Mutating a nanobody against a DUF3301 protein

A valine with charged neighbours, its hydrophobic side chain facing out from a beta strand, marks the binding site on this DUF3301 domain-containing protein from Pseudomonadota. All structures and binding outcomes here are computed predictions rather than measurements.

Target: MNTTLFTLLLIGLVALYWQSSLRARERAVQACIRACQEYDVQFLDQSVQMARIRVARSSGGRLGFRRWYGFEFSSNGDDRRVGTVVMLGNRPESMHLDLPIAPTLELVQ

Starting nanobody: EVQLVESGGGLVQAGESLRLSCAASGSIEGILTSGWYRQPPGKQREGVAAITFRGNTDYAESVKGRFAISKANAKNTVYLQMNSLRPEDTAVYYCKVFTVDGTYWGQGTQVTVSS

A model of the two together, with the target as the first chain:
């Protein structure tokens, strides 16, 4: 009896968290698209994964989450590079792409 | 402060193999890419191999088929297996780790390949 109640509660909590995580990821993907367009690189949209989450306050003082996402992009169509987007709630806070320091590919074209 | 420590370099004969290791001296969170760069004598630092957080690998054309990058997530360690070494592979090899907080570089390990 108590085991059945626990199971239903866990399923409910997992479902709520999963839905919240999907919504957050959708916002992060939109941010990644804008960032990749800004840097003129090709975003790989199925690559977005959350790397870190922390409790944080927004600019309005409300408690929320700061989420760090990793994503993959291509600068020339043949490479795989990564970037990060930091989301504060539903708003992009910062973005950082791992771009080459010097030419590393013989086929940069 | 976290530092990356490379090991496994040295002097070898052409055609032999070396395995480089890169381990963090402290805790690093949010690793997105681990990779190896090299600086041949008198030349600019160049990329050799990288592995992403999704497991995708990328290699310089000059090392494809000879070098293999891998990682051991449980140890936070990245490896570079260098096979069929040539004198032109002689360089200082650097480990690089790109994280959600920034980029870390190792101090470098010398690899010398004699003919």
């Amino acid at each position: 009896m108590n085991t059945t109640l626990f199971t239903l509660l866990l399923i409910g909590l997992v479902a709520l968290y999963w839905q919240s995580s999907l919504r957050a990821r959708e916002r992060a993907v939109q941010a990644c698209i804008r960032a990749c367009q800004e840097y003129d690189v090709q975003f790989l949209d199925q690559s977005v994964q959350m790397a870190r989450i922390r409790v944080a306050r927004s600019s309005g003082g409300r408690l929320g989450f700061r989420r760090w996402y990793g994503f993959e992009f291509s600068s020339n169509g043949d490479d795989r590079r990564v970037g990060t987007v930091v989301m504060l709630g539903n708003r992009p806070e910062s973005m950082h792409l791992d771009l080459p320091i010097a030419p590393t590919l013989e086929l940069v074209q | 402060e976290v530092q990356l420590v490379e090991s496994g370099g040295g002097l070898v004969q052409a055609g032999e193999s070396l395995r480089l290791s890169c381990a963090a001296s402290g805790s690093i969170e949010g690793i997105l890419t681990s990779g190896w760069y090299r600086q041949p004598p008198g030349k600019q630092r160049e990329g050799v191999a990288a592995i992403t957080f999704r497991g995708n690998t990328d290699y310089a054309e000059s090392v494809k088929g000879r070098f293999a990058i891998s990682k051991a997530n449980a140890k936070n360690t990245v490896y570079l297996q260098m096979n069929s070494l040539r004198p032109e592979d002689t360089a200082v090899y650097y480990c690089k780790v790109f994280t959600v907080d920034g980029t870390y570089w190792g101090q470098g390990t010398q690899v010398t390949v004699s003919s």

Numbering runs sequentially along each chain and follows no antibody scheme. Each trial mutates the template, the best design so far, which at first is the starting nanobody.

What does E29W do in CDR1, where the binder's glutamate lies against target R52 and forms salt bridges with target R52 and R54?

Result: Predicted binding is greatly reduced, and the template stays. No reliable pose emerges, probably because tryptophan cannot supply the negative charge that pairs with both arginines.

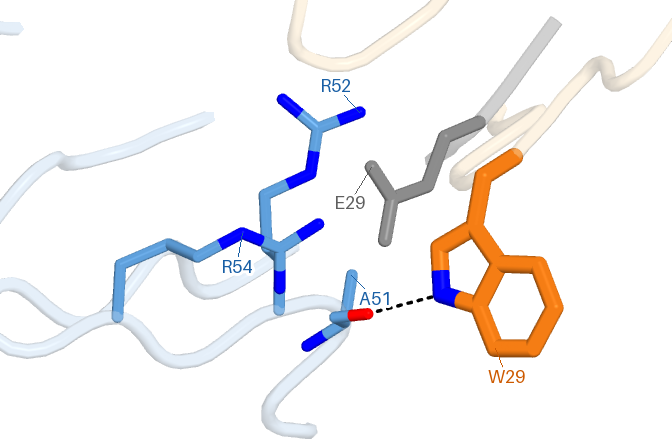
E29W beside target A51, R52 and R54, with the old side chain gray, the new one orange and target residues blue. Each close-up shows one of several predicted models, with close polar atoms joined by dashes; a bond that most other predictions lack is treated as absent in the text.

How does D101Y fare, replacing a CDR3 aspartate that also makes a salt bridge with target R52?

Result: The modelled interaction gets much weaker, so the aspartate remains. The variant has no dependable placement, which suggests that tyrosine's ring and hydroxyl are a poor substitute for the ion pair.

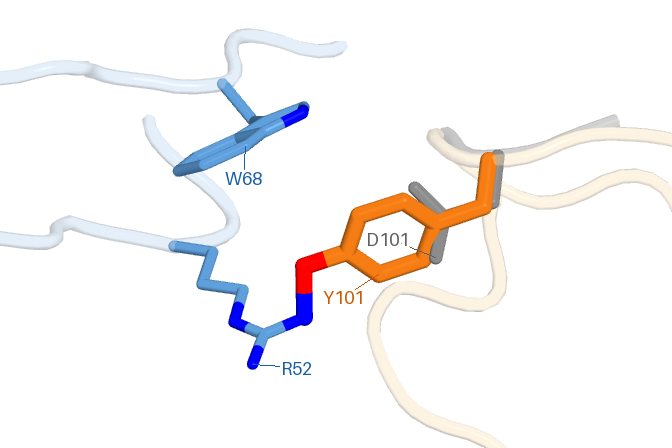
D101Y with target R52 and W68.

What about D58K, a charge reversal at a CDR2 position that only grazes target D79 and R80?

Result: It is predicted to weaken binding sharply and is dropped. The complex becomes uncertain. Lysine might repel target R80, but it could equally attract D79, so these faint contacts do not explain the loss.

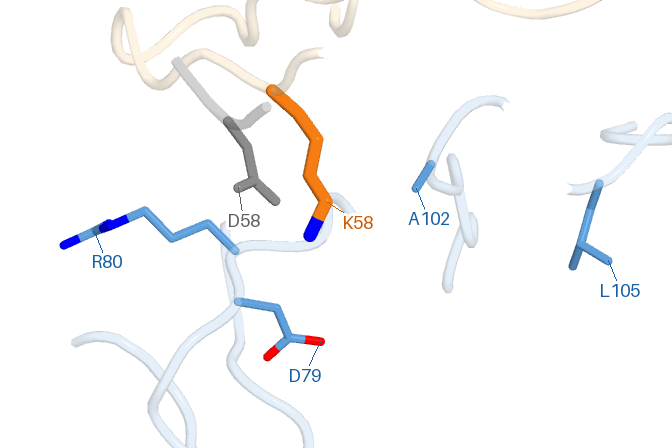
D58K near target D79 and R80.

What happens when E29I is paired with F53L? The binder's E29 bridges target R52 and R54, while its F53, in CDR2, rests on target Q49, G70, F71, E72 and V82.

Result: The pair is expected to reduce affinity greatly, and neither mutation is kept. No trustworthy pose is found. Lost charge and a lost ring are both plausible causes, and this trial cannot separate them.

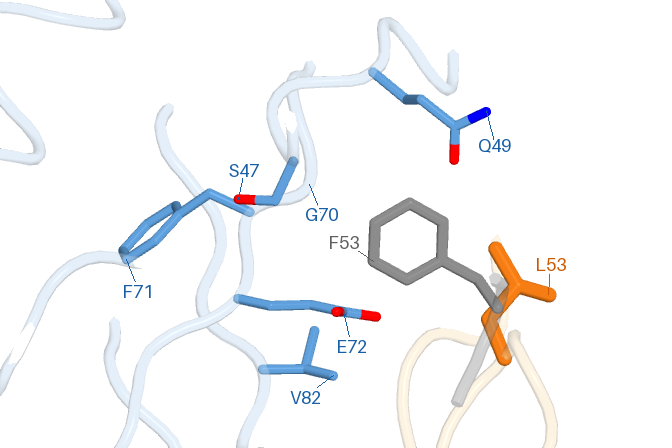
F53L among target Q49, G70, F71, E72 and V82.

How does R54V change things in CDR2, where the binder's arginine lies along target S47 and E72?

Result: Predicted binding falls steeply, leaving the template as it is. The binding position is unresolved. Valine is short and uncharged, so it likely gives up both the arginine's reach and its attraction to the target glutamate.

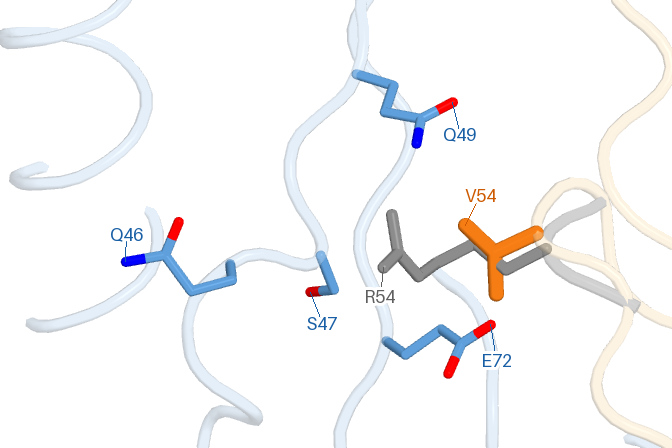
R54V with target Q46, S47, Q49 and E72.

What follows from F98D, at a CDR3 phenylalanine that sits against target V82 and D98?

Result: This is predicted to impair binding severely and is set aside. No clear pose forms. Aspartate would remove hydrophobic cover from target V82 and bring a negative charge near target D98, either of which could be costly.

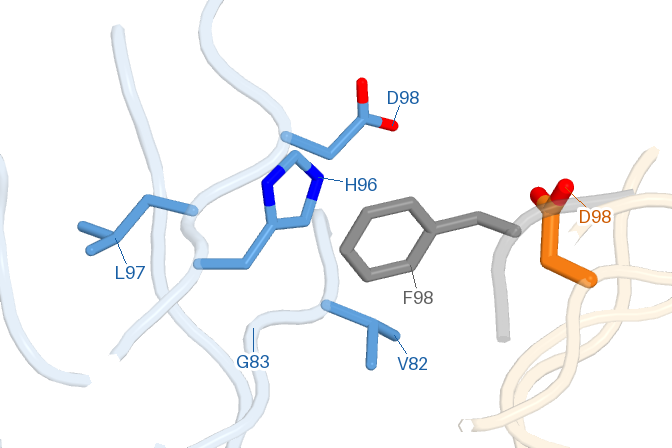
F98D beside target V82, H96 and D98.

What does F53V do to the binder's ring position over target Q49, G70, F71, E72 and V82?

Result: The modelled interaction is far weaker, with no settled pose, and phenylalanine stays. Glycine has no side chain, so target G70 presumably leaves a hollow that a flat ring fills better than a small, branched valine.

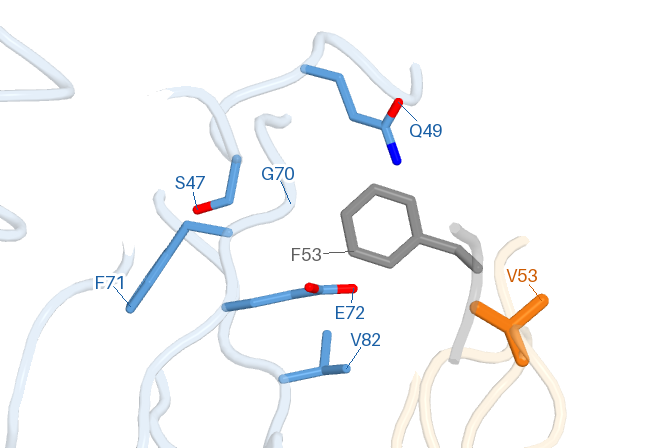
F53V with target Q49, G70, F71, E72 and V82.

How do E29Y and D101F behave together, placing aromatic rings where the binder's E29 pairs with target R52 and R54 and its D101 with target R52?

Result: Expected affinity drops a long way, and both are discarded. The variant cannot be placed with confidence. Rings can stack on arginine, but the earlier single mutations also suggest that these positions need their acids.

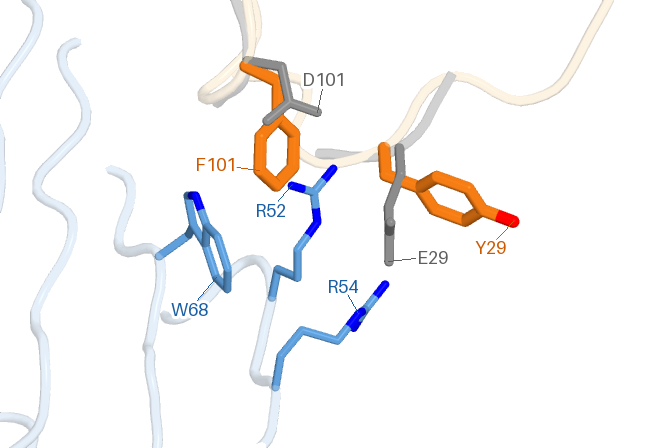
E29Y and D101F, laid onto the earlier design's pose, with target R52, R54 and W68.

What if R54E reverses the charge of the binder arginine that touches target S47 and E72?

Result: Predicted binding is much reduced and the template is retained. The pose is again uncertain. Repulsion from target E72 may contribute, though neutral valine also fares badly, pointing to loss of the arginine itself.

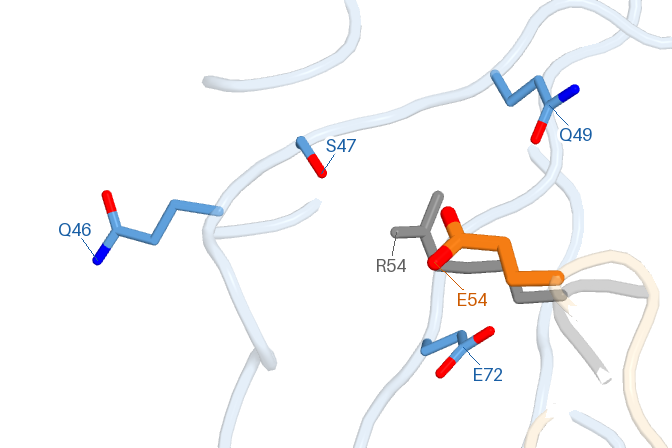
R54E near target Q46, S47, Q49 and E72.

What comes of combining L32H with F53L? The binder's CDR1 leucine covers target G70, V82 and T84, sharing the first two with binder F53.

Result: Together they are predicted to weaken binding greatly, and neither is adopted. No credible pose appears. A polar histidine and a smaller residue at 53 may disrupt the same hydrophobic patch, but neither is tested alone.

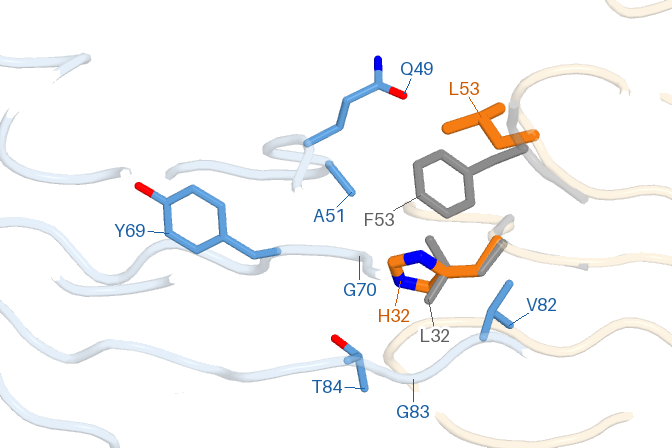
L32H and F53L, laid onto the earlier design's pose, with target Q49, G70, V82 and T84.

Where does F53Q lead, putting an amide in place of the binder ring that contacts target Q49, G70, F71, E72 and V82?

Result: The modelled interaction weakens drastically, so the template stands. The placement is unreliable. With polar and aliphatic replacements both faring poorly, the broad aromatic face seems to be what matters.

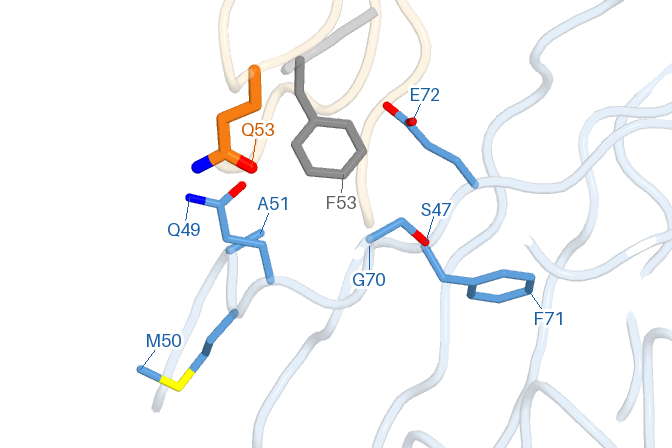
F53Q among target Q49, G70, F71 and E72.

What is the effect of V100Y, enlarging a CDR3 valine that leans on target W68?

Result: It is expected to reduce affinity considerably, and valine is kept. There is no firm pose to inspect, but tyrosine may be too bulky for the space beside the tryptophan.

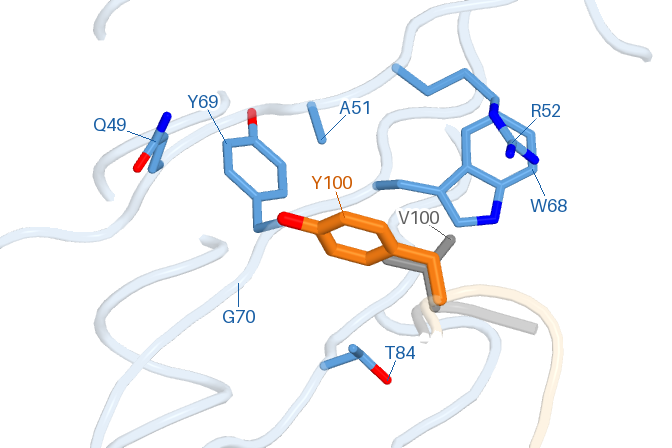
V100Y with target R52, W68 and T84.

How does K96R play out at the base of CDR3, where the binder's lysine forms a salt bridge with target D98?

Result: Predicted binding is improved, and this variant becomes the template. Arginine keeps the same salt bridge. Its forked tip may engage the carboxylate better, although the contacts alone do not show why.

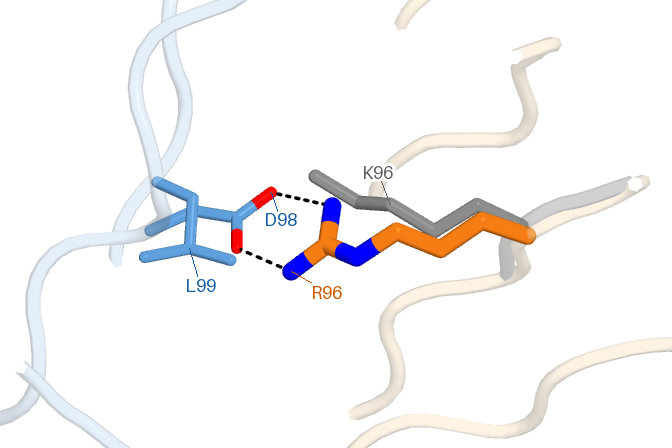
K96R with target D98 and L99.

What do F98Y and T99S do in CDR3? In the template, binder F98 touches target V82, H96 and D98, while binder T99 has no steady partner.

Result: The modelled interaction gets stronger, and both mutations join K96R in the template. The tyrosine still rests on target V82 and D98 and adds a hydrogen bond to T84, though the H96 contact lapses and binder L32 loses its contact with target T84. S99 has no steady partner either. Keeping the ring while adding a hydroxyl plausibly helps, but the two mutations are not tested separately.

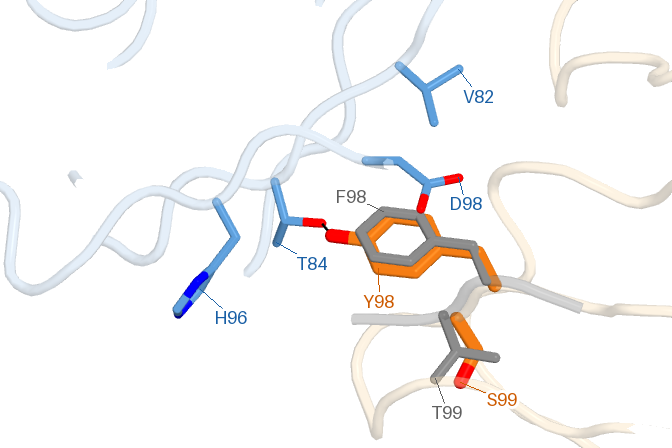
F98Y and T99S with target V82, T84, H96 and D98.

What about T33S, removing a methyl group from a CDR1 residue that just brushes target V82 and D98?

Result: It is predicted to strengthen binding and is carried into the template. The serine now sits against target V82, and binder V100 gains contact with target T84, while binder A50 loses touch with target I101. The smaller side chain may let the loops settle closer to the strand.

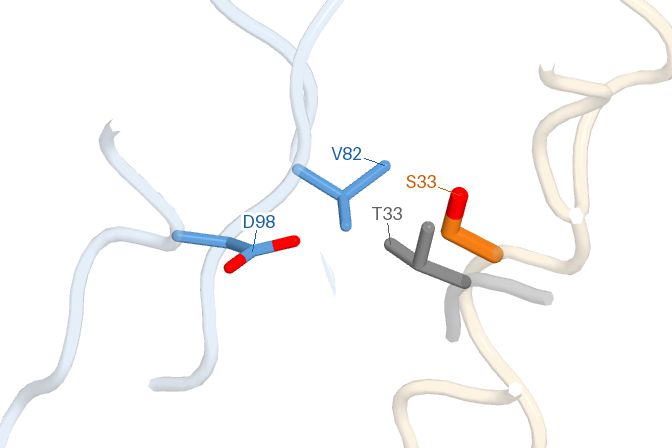
T33S beside target V82 and D98.

How do T52E and S99V work out together? The binder's T52, in CDR2, hydrogen-bonds to target E72 and touches E72, R80 and V82, while its S99 only skims target T84.

Result: Predicted binding is heavily reduced, and the template is kept. The new glutamate loses the hydrogen bond and sits close to the like-charged target E72, while V99 still only skims T84. Binder R54 nears the like-charged target R80, and binder S33 leaves target V82. Binder E29 gains a backbone hydrogen bond to target R52, and binder D58 a salt bridge with target R81, apparently without compensating. Repulsion at position 52 is the likelier cause, though it is not isolated.

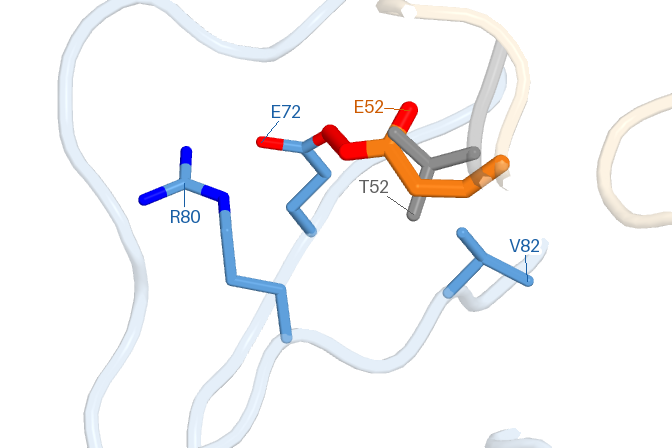
T52E with target E72, R80 and V82.

The best design overall carries T33S, K96R, F98Y and T99S. Its predicted binding is much improved over the start, and its interface is modelled with confidence.

Final nanobody: EVQLVESGGGLVQAGESLRLSCAASGSIEGILSSGWYRQPPGKQREGVAAITFRGNTDYAESVKGRFAISKANAKNTVYLQMNSLRPEDTAVYYCRVYSVDGTYWGQGTQVTVSS

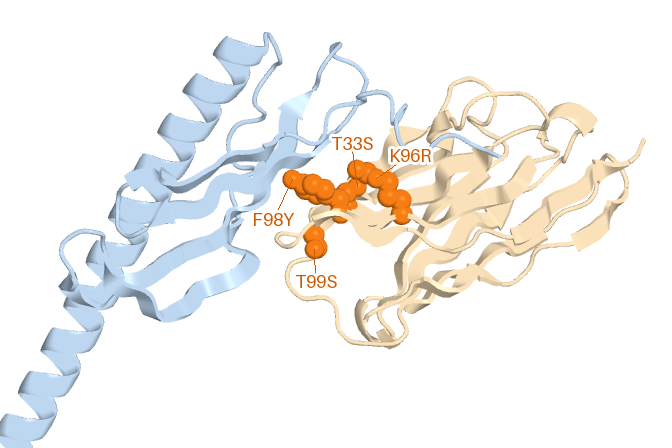
The whole final complex, with the target pale blue, the binder pale orange and side chains that differ from the start as orange spheres.

What does this target want from a binder? The predictions favor hydrophobic cover over target G70 and V82, supplied by the binder's F53 and L32, with a small serine at 33. They favor a ring at binder 98, where the final tyrosine hydrogen-bonds to target T84 and H96, and a compact V100 against target W68.

Around that core, they favor matched charges: binder E29 and D101 facing the target's arginines, binder R96 facing target D98, and binder R54 forming a salt bridge with target E72. The neutral, polar binder residues T52 and N56 also hydrogen-bond to that glutamate. Binder D58 is preferred to lysine for unclear reasons.

The changes to avoid, on these predictions, are replacing the acids at binder 29 or 101 with uncharged bulk, removing the rings at 53 or 98, giving up the arginine at 54, putting a large ring at 100, and bringing negative charge close to target E72 or D98.